# Shaping a minibinder interface with RPABC3

The target is DNA-directed RNA polymerases I, II, and III subunit RPABC3, from Cuscuta sect. Cleistogrammica.

Target sequence: MSNIVFDETFKIVGIDVDGKIYDKVSRIDAKGEDGITDMVLDINSEIYPVFVNKLYRMVLSRTLDLGGSDNHPEGKTISLADKFEYIMHGLLYKVAEESSKVAVYISFGGLQLKLCSAPLNMSKFKLDQRLFLLLRKI

Starting binder sequence: MAARRVNLREAVELWEEYSRFIRDEDDPRLRGVAPAYVNDRETGEGVSLFVLFSEEALEKILKALAERGLEIKSVSYLPDMPAYEIIVLARQ

Backbone model:
């Protein structure tokens, strides 16, 4: 819980709607099933294709571990990533207010995420925070 | 001799070891590329991606992959970024 900063199910509503920026990268537009969250995310679609109208769970987490390794026999760790299909690591570099919502901007080595939601949903984000993005199809 | 597939922990370790070959820019938004990792949840098979912004980084990561016996699917130049891309076969 404390390592997971954001966790929501998204429906893909658009792919490269403003034109393609890079040949092997797609910019996806997605809407949270919570009815309030909007996401614009760059992904390497060459290795992980996504599809309009399909649902994906997206988690942002400080670590890839589900719990401390101290609670497991001799160095075994249950990885958060074992439950997901696509993983990137990035840096939160901007937090902005947009009307009654909060937007965060995360760069994964140049691939961008803009995530916008109600302030209560965004309370765990901090400027200069390093985060893993984890994505899977539902 | 059969080349082996990278697992996620190893992919992250390799990225972290070579993250200092990120573009030498003042903008943190352009620092480093985390390896993209994808797998089929039923088979555990997939790929790991490395995107590198210099020939120095490319040469070093290729050497590290070879030393670990990891199976490279492709090495490409992406002129539009610009960058070098390595795709390595993966298995959980």
């Amino acid at each position: 819980m404390s390592n997971i900063v954001f966790d929501e199910t998204f429906k893909i509503v658009g792919i490269d709607v403003d034109g393609k920026i890079y040949d092997k990268v797609s910019r996806i537009d997605a809407k949270g099933e919570d009815g309030i969250t909007d996401m614009v995310l760059d992904i390497n679609s060459e290795i992980y294709p996504v599809f309009v109208n399909k649902l994906y769970r997206m988690v942002l987490s400080r670590t890839l571990d589900l719990g401390g390794s101290d609670n497991h026999p001799e160095g075994k760790t249950i990885s958060l990533a074992d439950k997901f299909e696509y993983i990137m690591h990035g840096l939160l570099y901007k937090v902005a207010e947009e009307s009654s919502k909060v937007a965060v901007y995360i760069s994964f080595g140049g691939l961008q995420l803009k995530l916008c939601s109600a302030p209560l949903n965004m309370s765990k984000f901090k400027l200069d925070q390093r985060l893993f993005l984890l994505l899977r199809k539902i | 001799m059969a080349a082996r597939r990278v697992n996620l922990r190893e992919a992250v370790e390799l990225w972290e070891e070579y993250s200092r070959f990120i573009r030498d820019e003042d903008d943190p938004r352009l620092r480093g590329v985390a390896p993209a990792y994808v797998n089929d949840r039923e088979t555990g098979e997939g790929v790991s991606l490395f995107v590198l912004f210099s020939e120095e980084a490319l040469e070093k990561i290729l050497k590290a992959l070879a030393e670990r016996g990891l199976e490279i699917k492709s090495v490409s130049y992406l002129p539009d970024m610009p960058a070098y891309e390595i795709i390595v076969l993966a298995r959980q």

Every structure, and the effect of every sequence change, is inferred from computational prediction rather than measured.

## The binder's strands

The first variant makes the replacement E85->D in the binder's fourth strand, where the glutamate forms a salt bridge with target K24 and lies near the like-charged target E46. The prediction marks E85->D as probably neutral. The shorter aspartate keeps both the attraction and the repulsion, which may be why little changes. The starting design remains the parent, the best design so far and the basis of the next variant.

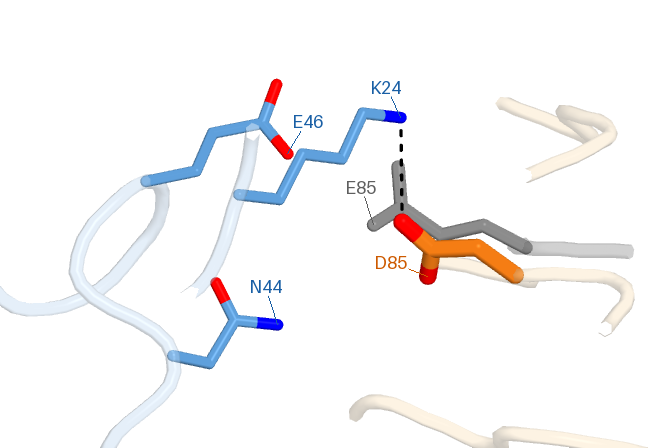
Binder E85->D beside target K24, N44 and E46, with the old side chain gray, the new one orange and target residues blue. In every panel, a dashed line is a polar contact in that particular model; the text goes by what most predictions agree on, which may be fewer bonds.

The next variant combines R9->S, A36->V and R41->D. Binder R9, in the first helix, grazes target S79, and first-strand A36 rests on target Y86. Loop residue R41 pairs with target E85, hydrogen-bonds to the backbone of target K137 and lies near positive target R136. With these replacements, the predicted hold on the target loosens greatly, and the parent stays. The binder cannot be placed reliably, so its new contacts are unknown. Aspartate might repel target E85, or valine might crowd target Y86, but neither effect is isolated.

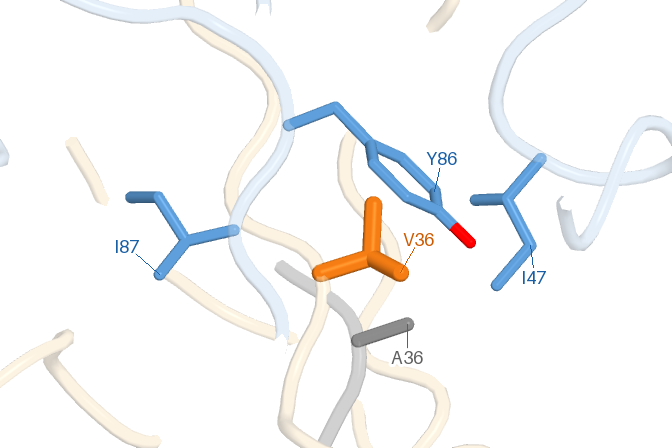
Binder A36->V with target I47, Y86 and I87.

P35->M replaces a first-strand proline that only brushes target I87 and M88. This variant is expected to bind much more strongly than the parent, and it becomes the new parent. Methionine adds just a glancing contact with target H89, so the contacts do not explain the gain. One possibility lies in the backbone: proline lacks an amide hydrogen and fits poorly in regular strands, so removing it may steady this one.

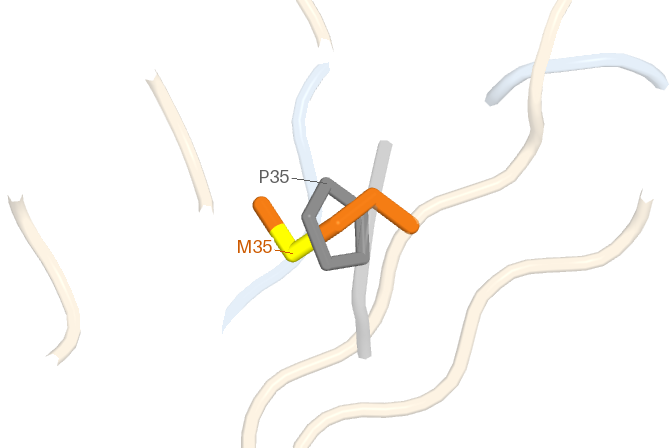
Binder P35->M, with no target residue close enough to be drawn.

I87->S changes a fourth-strand binder residue in light contact with target E46 and I47. The modeled complex suggests that it greatly loosens binding relative to the parent, so it is dropped. Serine makes no lasting target contact. Binder V47 also loses its packing against target I47, and binder D80 its hydrogen bond to the backbone of target D23. The isoleucine probably supports the fold that positions these residues.

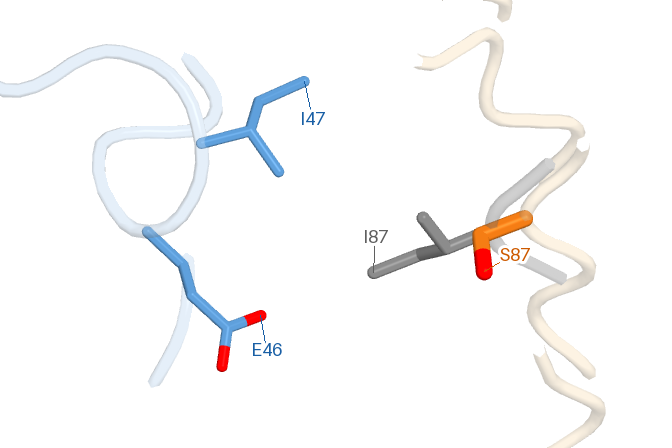
Binder I87->S with target E46 and I47.

## The paired strand and the loops

R31->L, N39->H and R41->D come together. Binder loop residue R31 skims target G109, first-strand N39 shares a backbone hydrogen bond with target E85, and R41 forms its salt bridge with that same glutamate. By prediction, this is probably a far worse binder, and the parent is retained. No dependable bound arrangement emerges. Both variants containing R41->D have now fared badly, which casts suspicion on an acid beside target E85, although each carries other replacements.

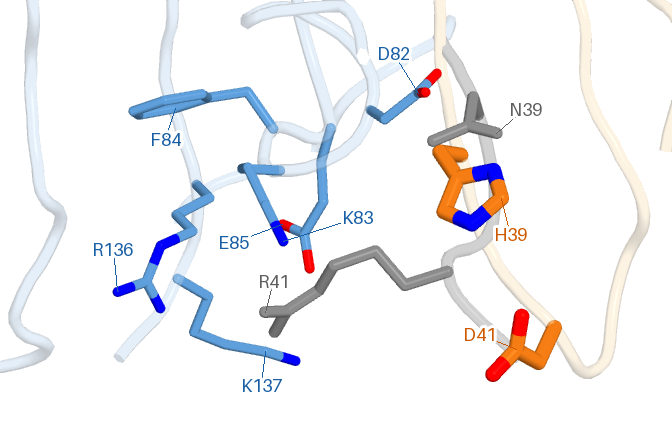
Binder R41->D and N39->H, laid onto the parent's pose, with target D82, K83, F84, E85, R136 and K137.

Another variant joins R31->L to N39->Q and D80->E. Binder R31 and N39 start with the contacts just described, while loop residue D80 lies against target Y22 and bonds to the backbone of target D23. With this set, the computed hold on the target tightens, and all three replacements pass into the parent.

Binder L31 now rests against target G110. Q39 keeps the backbone pairing, packs against target E85 and adds hydrogen bonds to the backbones of target A81 and F84. Binder R41 gains contact with target K83 and R136. E80 stays on target Y22 but loses the backbone bond and brings its charge near target D23. Glutamine's longer reach is a plausible source of the gain, though the credit belongs to the set.

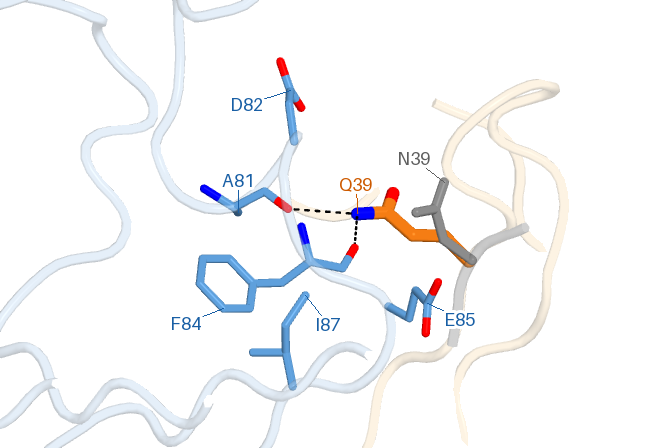
Binder N39->Q with target A81, D82, F84, E85 and I87.

Q92->L alters the binder's C-terminal residue, which hydrogen-bonds to target D82. The variant is predicted to bind much more weakly than the parent and is set aside. Leucine still touches target D82 but cannot donate a side-chain hydrogen bond. Covering a carboxylate with hydrocarbon while removing its polar partner is a likely cost.

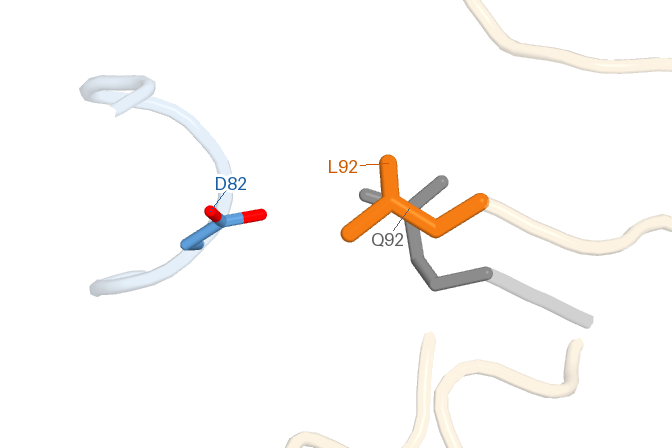
Binder Q92->L with target D82.

## The first helix and the charged contacts

W15->Q replaces a tryptophan in the binder's first helix that lies against target H89. The modeled complex suggests tighter binding than the parent's, and the replacement is carried forward. Glutamine hydrogen-bonds to the backbone of target H89, while binder A36 gains contact with target N44. A slimmer side chain may let the binder settle closer while satisfying a polar backbone group.

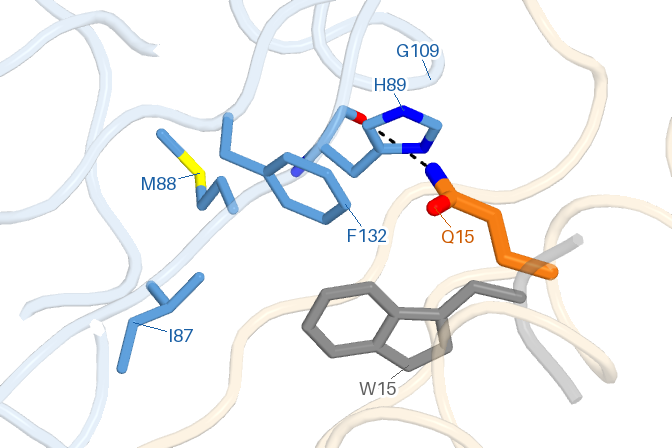
Binder W15->Q with target I87, M88, H89, G109 and F132.

One helical turn away, V12->A trims a side chain that meets target F132. The computed verdict is that V12->A probably makes a worse binder, so valine stays. Alanine still reaches the aromatic ring, but its lone methyl group presumably buries less nonpolar surface. A contact can persist and yet contribute less.

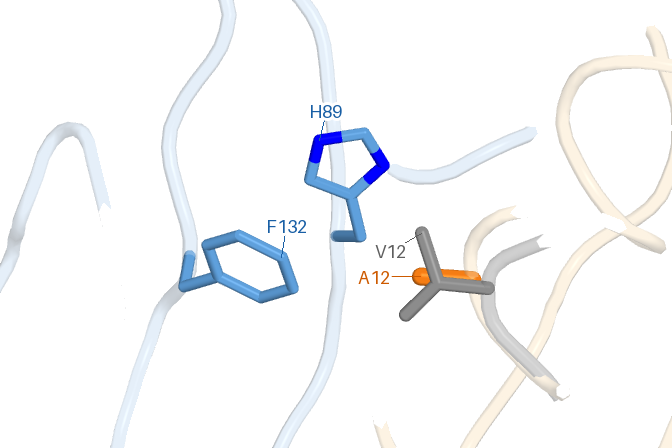
Binder V12->A with target H89 and F132.

The next variant carries R9->Y, Q15->S and E85->K. In the current parent, binder R9 forms a salt bridge with target D65, Q15 bonds to the backbone of target H89, and binder E85 pairs with target K24 near target E46. With these replacements, the modeled grip loosens, and none is kept.

Tyrosine contacts target L64 and hydrogen-bonds to target D65, giving up the ion pair. Serine, apparently too short, has no stable target partner. Lysine reverses the charge relationships, pairing with target E46 while approaching like-charged K24. Elsewhere, binder Q39 regains packing against target E85, and binder E80 is no longer close to target D23. The lost interactions seem to outweigh the new ones, but their shares cannot be separated.

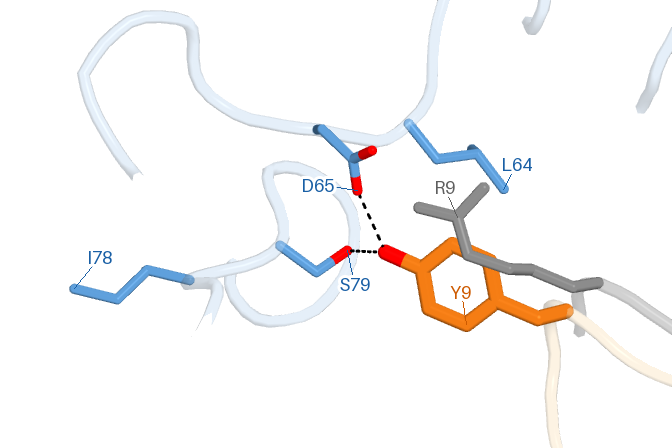
Binder R9->Y with target L64, D65, I78 and S79.

R41->P removes the loop arginine that spreads across target K83, F84, E85 and R136, attracted by the glutamate and close to the like charge of R136. The variant is expected to bind on par with the parent, which stays in place. Proline contacts only target E85, and binder L30 gains contact with target L91. The salt bridge therefore appears dispensable here, perhaps because a stiffer loop and relief from repulsion compensate.

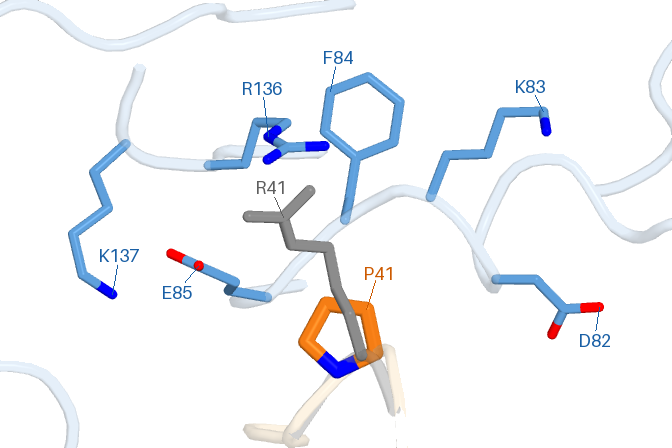
Binder R41->P with target D82, K83, F84, E85, R136 and K137.

L8->F enlarges a first-helix residue nestled against target L64 and I87. The modeled complex points to much looser binding than the parent's, and leucine is retained. Phenylalanine keeps both neighbors and also reaches target A81 and F132, yet binder A36 loses contact with target N44. The rigid ring may wedge the partners apart, so that touching more residues comes with a poorer overall fit.

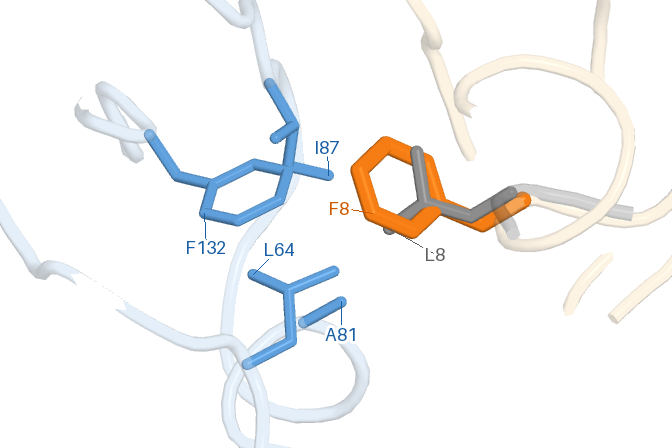
Binder L8->F with target L64, A81, I87 and F132.

## In and around the first strand

R29->F and L30->N alter the loop before the first strand, accompanied by Q92->H at the terminus. In this parent, binder R29 and L30 lightly touch target S107 and G110, L30 also grazes target G109, and Q92 only brushes target D82. The prediction labels this probably a worse binder, leaving the parent unchanged.

Phenylalanine makes only glancing contacts, with target Y93, S107, G109, G110 and Q112, and asparagine just skims target G109. Histidine lies against target I78 and D82 and hydrogen-bonds to the latter, while binder Q39 gains packing against target E85. These contacts do not readily explain the decline.

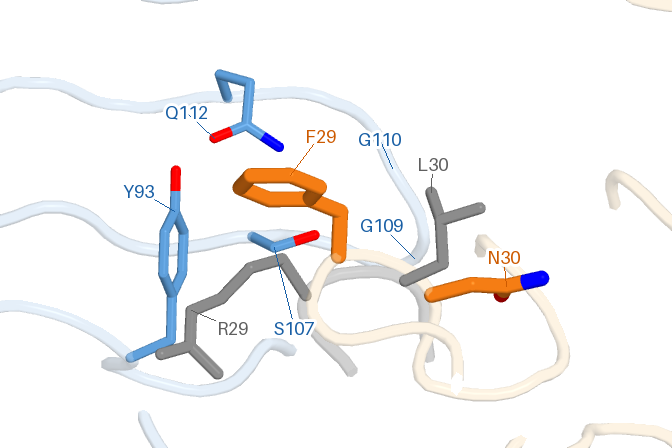
Binder R29->F and L30->N with target Y93, S107, G109, G110 and Q112.

R41->V revisits the binder arginine that contacts target K83, F84 and R136 and pairs with target E85. With valine, the predicted hold loosens sharply, and arginine stays. The binder has no trustworthy placement from which to read contacts. Loss of charge alone is an unlikely explanation, since proline is tolerated. The beta-branched valine may instead favor an unsuitable loop shape.

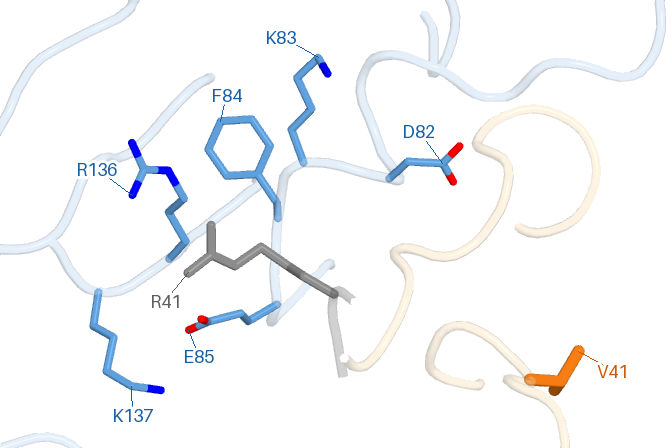
Binder R41->V, laid onto the parent's pose, with target D82, K83, F84, E85, R136 and K137.

R23->E, A34->S and Y37->F are tested together. Binder loop residue R23 has no consistent target partner. In the first strand, A34 sits against target G109, and Y37 both contacts target I87 and pairs with its backbone. The variant is predicted to bind about as well as the parent and is not adopted.

Glutamate likewise finds no partner, and serine keeps the G109 contact while bonding to the backbone of target F108. Phenylalanine preserves both interactions with target I87, suggesting that the tyrosine hydroxyl matters little. Binder R29 gains packing and a backbone hydrogen bond with target Q112, and binder L30 meets target L91, without evident net benefit.

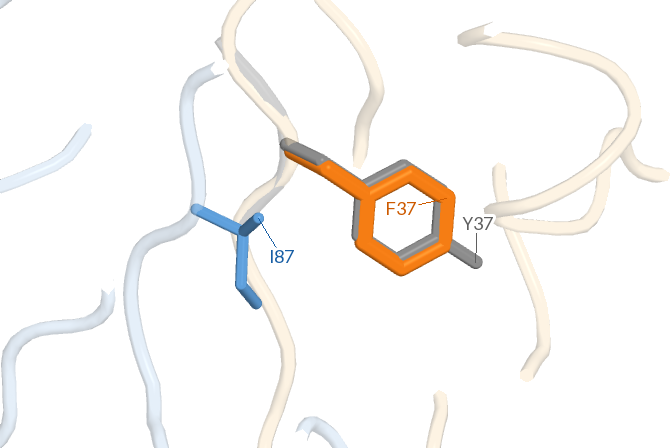
Binder Y37->F with target I87.

V38->D is combined with R41->K and E85->Y. Binder V38, in the first strand, sits against target I47, Y48 and Y86, while binder R41 and E85 form salt bridges with target E85 and K24, respectively. Modeling suggests far looser binding than the parent's, and the variant is discarded. Its position on the target is uncertain. Pressing a carboxylate into a hydrophobic patch is a likely penalty, though the other replacements may contribute.

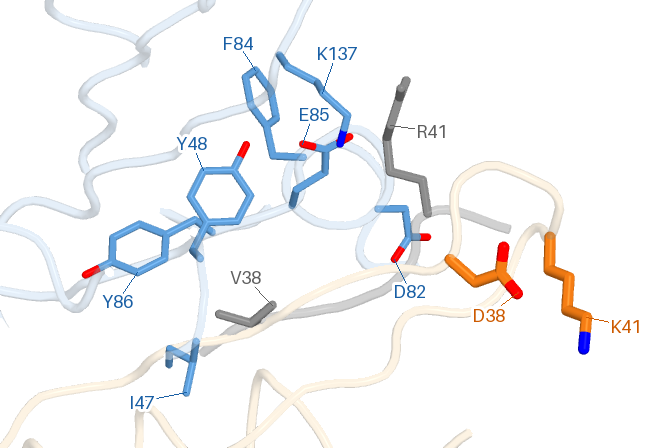
Binder R41->K and V38->D, laid onto the parent's pose, with target I47, Y48, D82, F84, E85, Y86 and K137.

## The interface as a whole

The best design overall carries W15->Q, R31->L, P35->M, N39->Q and D80->E. It is predicted to bind far better than the starting design, with a confidently modeled interface.

Final binder sequence: MAARRVNLREAVELQEEYSRFIRDEDDPRLLGVAMAYVQDRETGEGVSLFVLFSEEALEKILKALAERGLEIKSVSYLPEMPAYEIIVLARQ

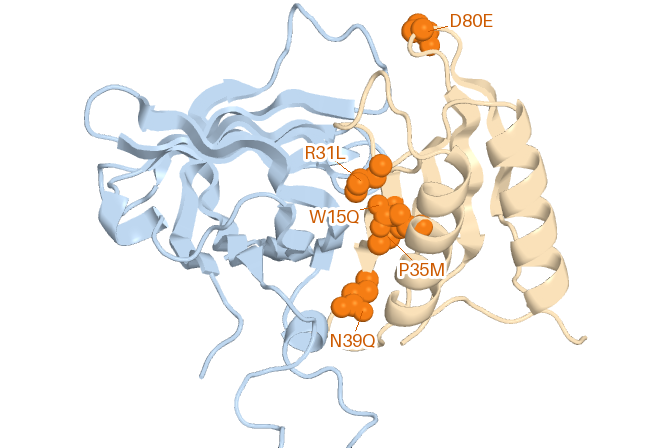
The final complex, with the target pale blue, the binder pale orange and side chains that differ from the start as orange spheres.

The predictions favor a binder strand that pairs with the backbones of target I87 and E85 through positions 37 and 39. Along it, they prefer methionine to proline at 35, accept tyrosine or phenylalanine at 37, and support glutamine at 39 as part of a combined change. Small A36 and nonpolar V38 cover the patch around target Y86. Extra bulk at 36 and charge at 38 are suspect, although both are tested only in combination.

On the first helix, the favored side chains are leucine rather than phenylalanine at 8, valine rather than alanine at 12, and a glutamine at 15 that reaches the backbone of target H89. Binder V47 and L49 supply nonpolar contact with target I47, E80 and M81 meet target Y22, and binder R9 and an acid at 85 complement target D65 and K24.

At binder position 41, the predictions accept arginine or proline and disfavor valine and possibly aspartate. They also argue against serine at 87 and leucine at 92, where even residues with little target contact appear to matter greatly.